Biochemist: One glutamate on a target helix meets both antibody chains at once. It belongs to an ANTAR domain-containing protein from Streptomyces, and the binder is an antibody Fv.

Target: MAEAARPVWSESRDGTALQELLKQRGCDGVDAVMVTMQVVGCGLAEAQEMFFAAPCRTAELSFHNAVMDGLERFQDDA

Starting Fv: VH: QVQLVQSGAEVKKPGSSVKVSCKASGGTFTNYYMHWVRQAPGQGLEWIGRIDFGDGGTNYNQKFKGRATITADKSTSTAYMELSSLRSEDTAVYYCARERTRPSYYLDYWGQGTLVTVSS VL: QIQLTQSPSSLSASVGDRVTITCSASSSVGAIYWYQQKPGKAPKAWILYGSHLASGVPSRFSGSGSGTDYTLTISSLQPEDFATYYCQQYSNGLFTFGGGTKVEIK

Structural biologist: That is target E49, with E46, D69, E72 and D76 adding further acidity to the site. Binder residues are labelled heavy or light and numbered sequentially along each chain, not by an antibody scheme. All structures and binding effects here are computed, so take them as plausible estimates rather than measurements. Each mutant is compared with the parent, the best design so far.

Biochemist: Should I worry that light H52Y/Y90R might wreck binding?

Structural biologist: Yes, binding is predicted to worsen greatly. In the parent, light H52 rests against target T58 and L61, and light Y90 against target A45 and E46. The mutant cannot be placed reliably, so neither its contacts nor the culprit can be identified.

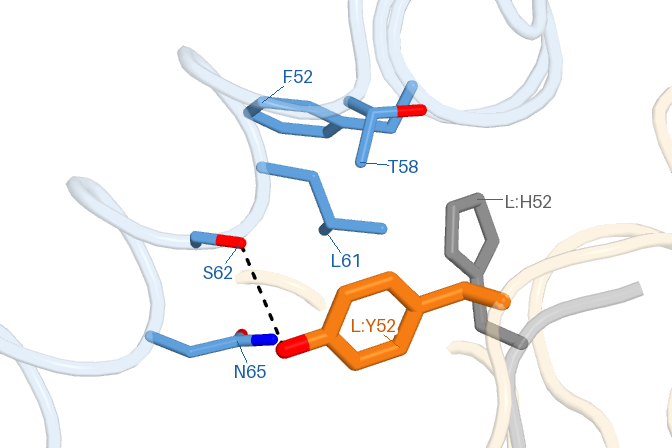
Light H52Y near target T58 and L61, with the old side chain gray, the new one orange and target residues blue. The close-ups each come from a single predicted structure, whose polar contacts are dashed; the description keeps to bonds found in a majority of the models.

Biochemist: True or false: heavy R100N/Y105T would favor binding.

Structural biologist: False; it should strongly disfavor it. In CDR-H3, heavy R100 forms salt bridges with target D69 and E72, while heavy Y105 lies against target A45 and E49 and hydrogen-bonds to Q48. No dependable pose emerges, plausibly because asparagine lacks the charge and threonine the reach.

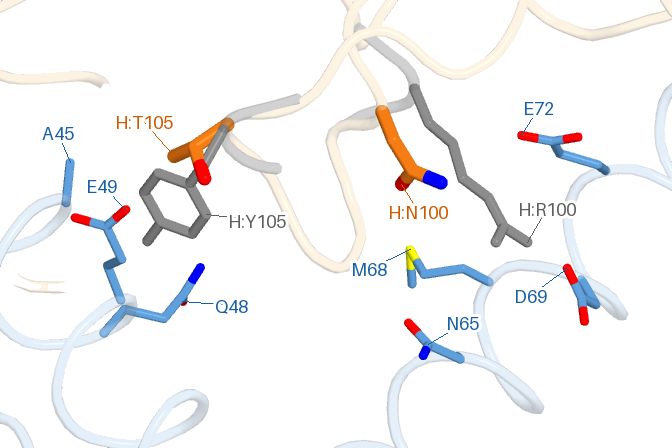
Heavy R100N/Y105T overlaid on the parent's pose, near target A45, Q48, E49, D69 and E72.

Biochemist: Does heavy P103Y with light G30S make a weaker binder?

Structural biologist: Yes, much weaker in the prediction. Heavy P103 sits against target A45, and light G30 grazes target E49 and A53. Replacing a rigid proline with a bulky tyrosine may reshape CDR-H3, but the mutant's placement is too uncertain to tell.

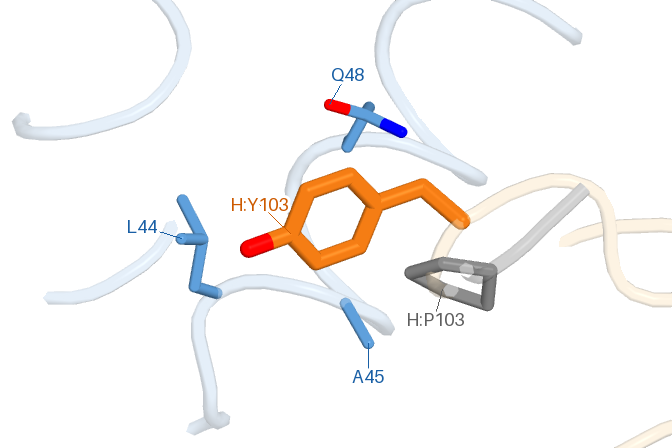
Heavy P103Y overlaid on the parent's pose, near target L44, A45 and Q48.

Biochemist: Which way does heavy T28N with light A31Y shift affinity?

Structural biologist: Downward; predicted affinity drops steeply. Heavy T28 hydrogen-bonds to target Q75, and the small light A31 fits against target E49. Asparagine might miss that bond, or tyrosine might crowd the glutamate; there is no trustworthy pose to decide.

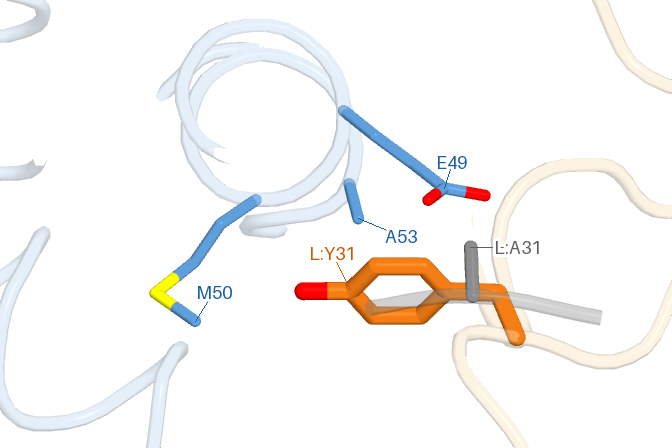
Light A31Y near target E49, M50 and A53.

Biochemist: I'm worried about light A31Y/H52Y. Should I be?

Structural biologist: Yes, binding is expected to be far worse. Larger rings replace the alanine at target E49 and the histidine at target T58 and L61, and the complex becomes uncertain. Crowding is possible, though neither mutation is seen alone.

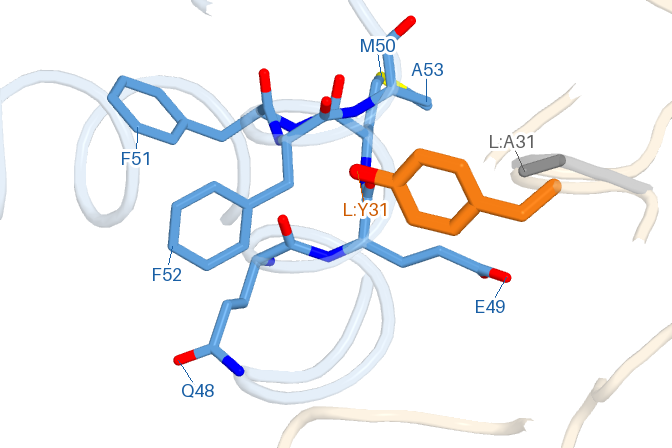
Light A31Y overlaid on the parent's pose, near target E49, M50, F52 and A53.

Biochemist: True or false: heavy G27H/R102T would favor binding.

Structural biologist: True, by prediction, and it becomes the parent. Heavy R102 has no stable target contact, whereas T102 makes a backbone hydrogen bond to target H64. Heavy H27 gives up glycine's backbone bond to target D76 and only brushes Q75, and light Y33 loses its packing against target E49. I infer that threonine helps CDR-H3 settle, although the pair shares the credit.

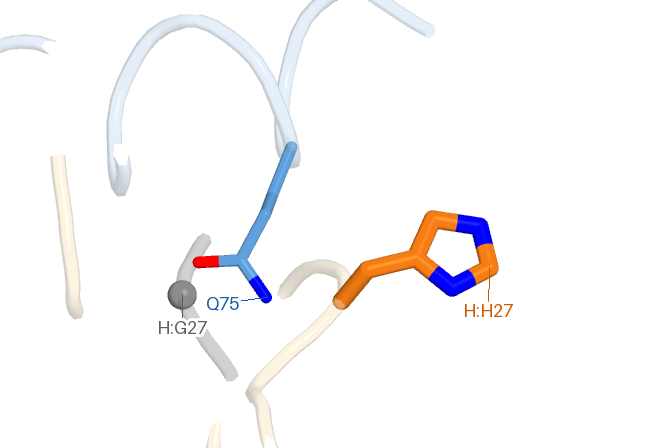
Heavy G27H near target Q75, with the previous binder overlaid on the new pose.

Biochemist: Does heavy R100F/P103L weaken binding?

Structural biologist: Yes, severely, as modelled. In this parent heavy P103 nestles against target Q48, F52 and H64, and heavy R100 still pairs with target D69 and E72. The mutant finds no convincing position. Phenylalanine cannot form salt bridges, and leucine may loosen the loop.

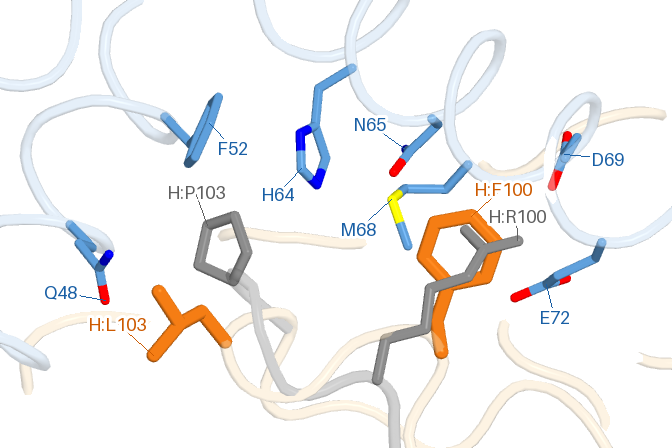
Heavy R100F/P103L overlaid on the parent's pose, near target Q48, F52, H64, D69 and E72.

Biochemist: Predict the direction for heavy Y105N with light Y33V.

Structural biologist: Downward; computed affinity falls sharply. Heavy Y105 covers target A45, Q48 and E49, and the light Y33 hydroxyl bonds to target E49. The new contacts are unresolved, but asparagine offers less surface and valine has no hydroxyl.

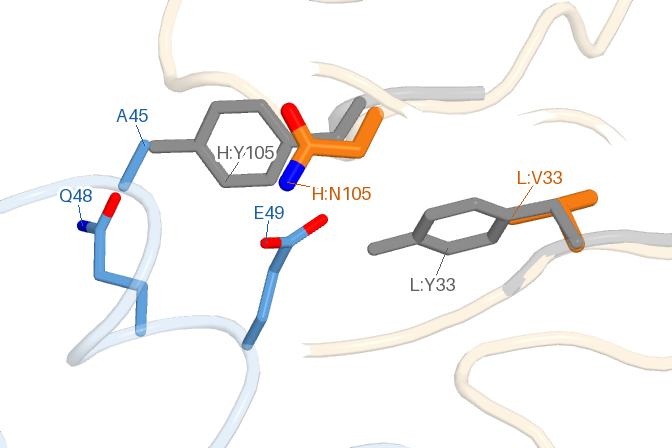
Heavy Y105N and light Y33V overlaid on the parent's pose, near target A45, Q48 and E49.

Biochemist: Should I fear for binding with heavy H27G and light G50N?

Structural biologist: No, they are predicted to enhance it, and both carry forward. The restored heavy G27 skims target E72 and D76 instead of Q75. Light N50, in CDR-L2, just reaches target A53, where glycine has no lasting contact. Such faint contacts don't explain the gain.

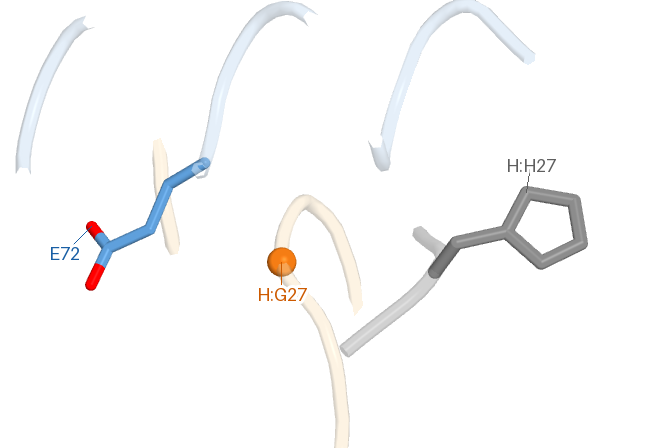
Heavy H27G near target E72, with the previous binder overlaid on the new pose.

Biochemist: True or false: heavy G26N with light Y49L would favor binding.

Structural biologist: False; the prediction is far worse. Heavy G26 only grazes target D76, but light Y49 spreads across target E49, F52, A53 and L61. Leucine may cover this largely hydrophobic patch less well than a ring, though no reliable pose shows that.

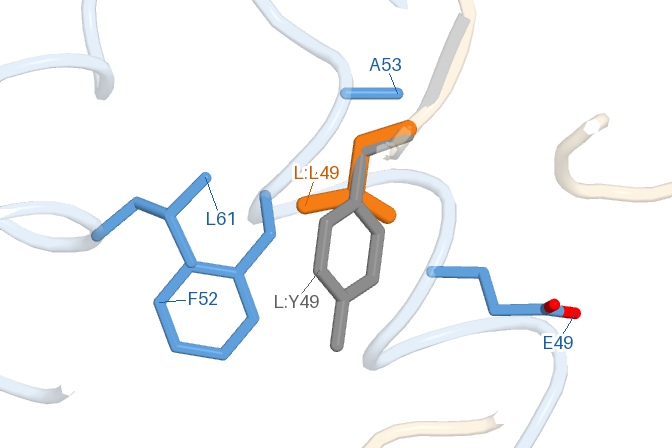
Light Y49L overlaid on the parent's pose, near target E49, F52, A53 and L61.

Biochemist: Does heavy G26N/Y106Q make a weaker binder?

Structural biologist: Yes, it is computed to be far weaker. Before and after, heavy 26 hardly reaches target D76, and heavy 106 hardly reaches target N65. The damage may be indirect: heavy T28 and Y105 lose hydrogen bonds to target Q75 and Q48, respectively, and light Y90 leaves target A45, although light H52 picks up target S62.

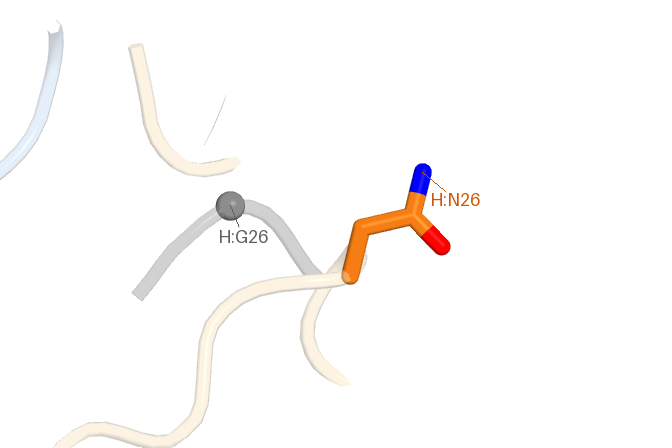
Heavy G26N, with the parent overlaid on the new pose and no target residue close enough to draw.

Biochemist: Where does heavy G26K with light Y90L move affinity?

Structural biologist: In neither direction; predicted affinity is about unchanged, so the parent stays. Heavy K26 turns a marginal contact with target D76 into packing, while light L90 lets go of target A45. Heavy P103 gains target L61 and N65, and heavy Y106 bonds to that asparagine, but the hydrogen bonds to target Q75 and Q48 go. Gains and losses may cancel.

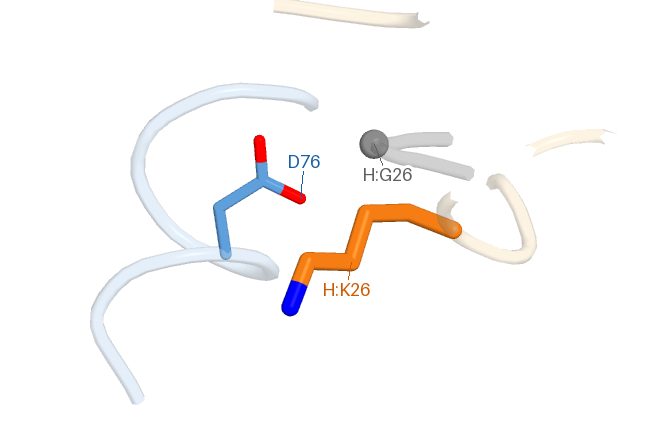
Heavy G26K near target D76, with the parent overlaid on the new pose.

Biochemist: Might heavy T102D with light Y90K wreck binding?

Structural biologist: Yes, a large loss is predicted. Heavy T102 has the backbone bond to target H64, and light Y90 leans on target A45. The mutant's arrangement is uncertain; aspartate may be unwelcome at an acidic site, but the lysine could also contribute.

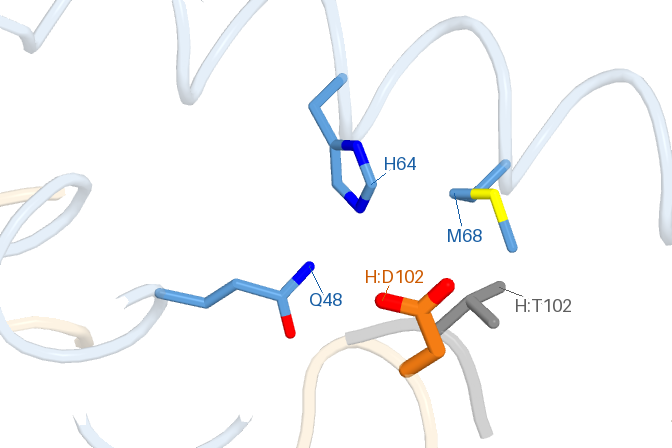
Heavy T102D near target Q48, H64 and M68.

Biochemist: True or false: heavy G26A/R100K would favor binding.

Structural biologist: False; modelled binding is much poorer, with no settled pose. Lysine keeps the charge but may not span target D69 and E72 as arginine's broad guanidinium group does. Alanine could also restrict the heavy backbone near target D76.

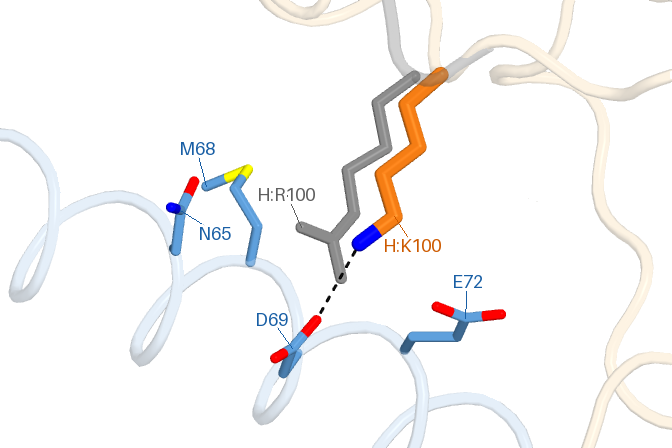
Heavy R100K near target N65, M68, D69 and E72.

Biochemist: Does heavy N31T with light H52I weaken binding?

Structural biologist: Yes, it is predicted to be weaker. Neither residue at heavy 31 holds the target, and light I52 only brushes target L61, where histidine packs. Heavy T102 loses its bond to target H64, and light Y49 its contact with target E49. Heavy Y105 gains bonds to the backbone of target A45 and E49, and light Y33 packs against that glutamate, apparently without compensating.

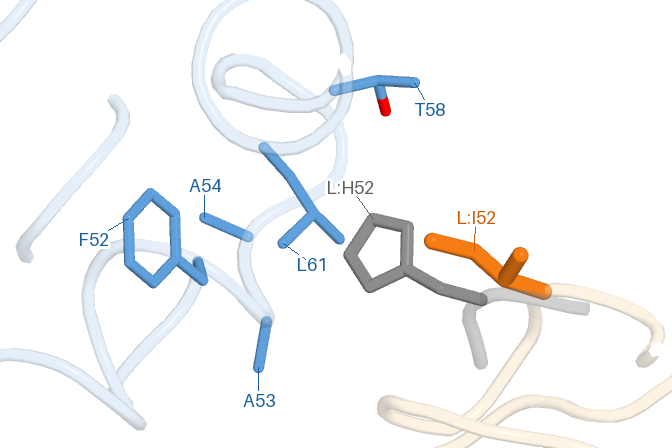
Light H52I near target F52, A53, T58 and L61.

Biochemist: Predict how light G30S/S91R shifts affinity.

Structural biologist: Upward; affinity is expected to rise, and this becomes the parent. Light G30 merely skims target E46, E49 and M50, whereas serine fits against the glutamates. Light 91 has no steady contact either way, though arginine might attract the acidic surface from a distance. Their contributions can't be separated, but light G30S is evidently tolerated here, despite its poor showing with heavy P103Y.

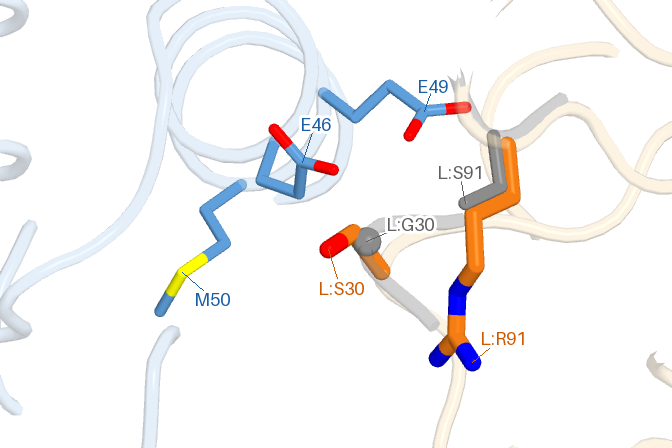
Light G30S/S91R with target E46, E49 and M50.

Biochemist: Should light A31Y/Y90N worry me?

Structural biologist: Yes, predicted binding deteriorates badly. Light Y31 keeps target E49 and adds A53, but light N90 loses target A45 and the pose shifts. Heavy Y105 loses its packing on target A45 and its bond to Q48, while heavy Y109 gains target D69 and light H52 gains target T58. Bulk at light 31 may displace the antibody, which would fit every mutant carrying it.

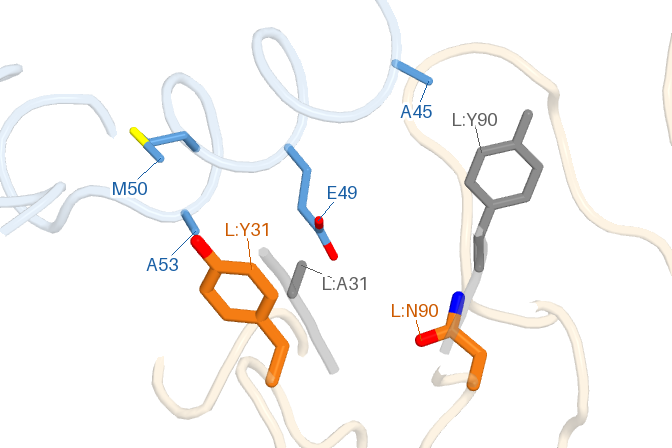
Light A31Y/Y90N near target A45, E49, M50 and A53.

Biochemist: True or false: heavy Y106V with light S30K would favor binding.

Structural biologist: False; it is expected to disfavor it strongly. Heavy Y106 only grazes target N65, and light S30 lies against target E46 and E49. Lysine may be too long despite its complementary charge, or the tyrosine may support CDR-H3. Without a credible pose, both remain guesses.

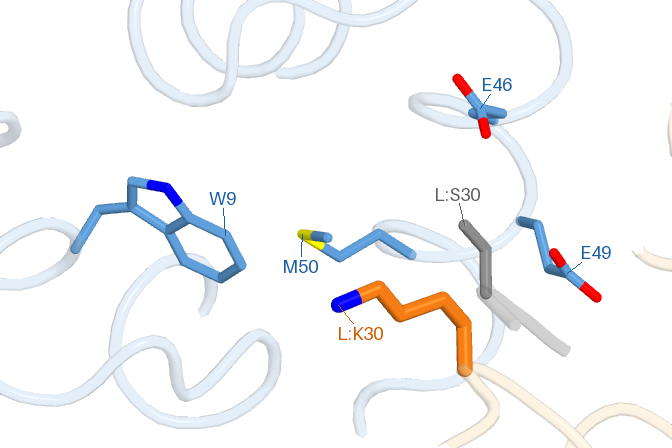
Light S30K near target W9, E46, E49 and M50.

Biochemist: Which design is best overall?

Structural biologist: The one carrying heavy R102T and light G30S/G50N/S91R. It is predicted to bind far better than the start, with moderate confidence in its interface.

Final Fv: VH: QVQLVQSGAEVKKPGSSVKVSCKASGGTFTNYYMHWVRQAPGQGLEWIGRIDFGDGGTNYNQKFKGRATITADKSTSTAYMELSSLRSEDTAVYYCARERTTPSYYLDYWGQGTLVTVSS VL: QIQLTQSPSSLSASVGDRVTITCSASSSVSAIYWYQQKPGKAPKAWILYNSHLASGVPSRFSGSGSGTDYTLTISSLQPEDFATYYCQQYRNGLFTFGGGTKVEIK

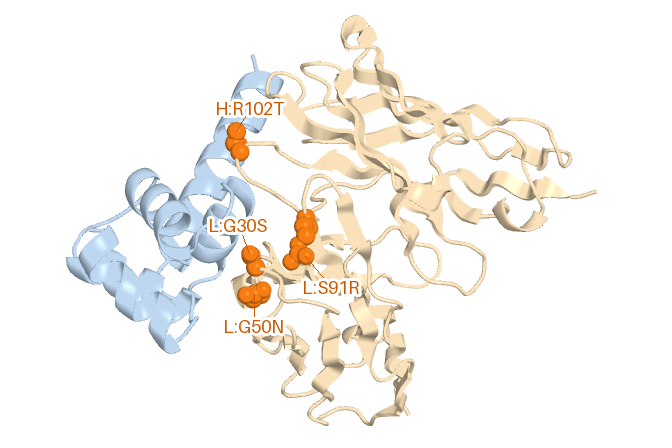
The final complex, with the target pale blue, the binder pale orange and side chains that differ from the start as orange spheres.

Biochemist: So what does this target want from a binder?

Structural biologist: The predictions favor arginines at heavy 98 and 100, the first pairing with target E72 and the second with D69 and E72. They favor threonine at heavy 102, with its backbone bond to target H64, and proline at heavy 103 against target Q48, F52 and H64. Tyrosines at heavy 105, light 33 and light 49 surround target E49, and light Y49 and H52 cover the patch around target L61. Small side chains, serine and alanine, suit light 30 and 31, while light Y90 appears replaceable in at least one pairing.

Because the mutations come in pairs, each preference is an inference. Still, the predictions argue against replacing heavy R100 or P103, shortening the tyrosines around target E49, swapping out light H52, putting an acid at heavy 102, or adding bulk at light 30 or 31, even when the charge looks complementary.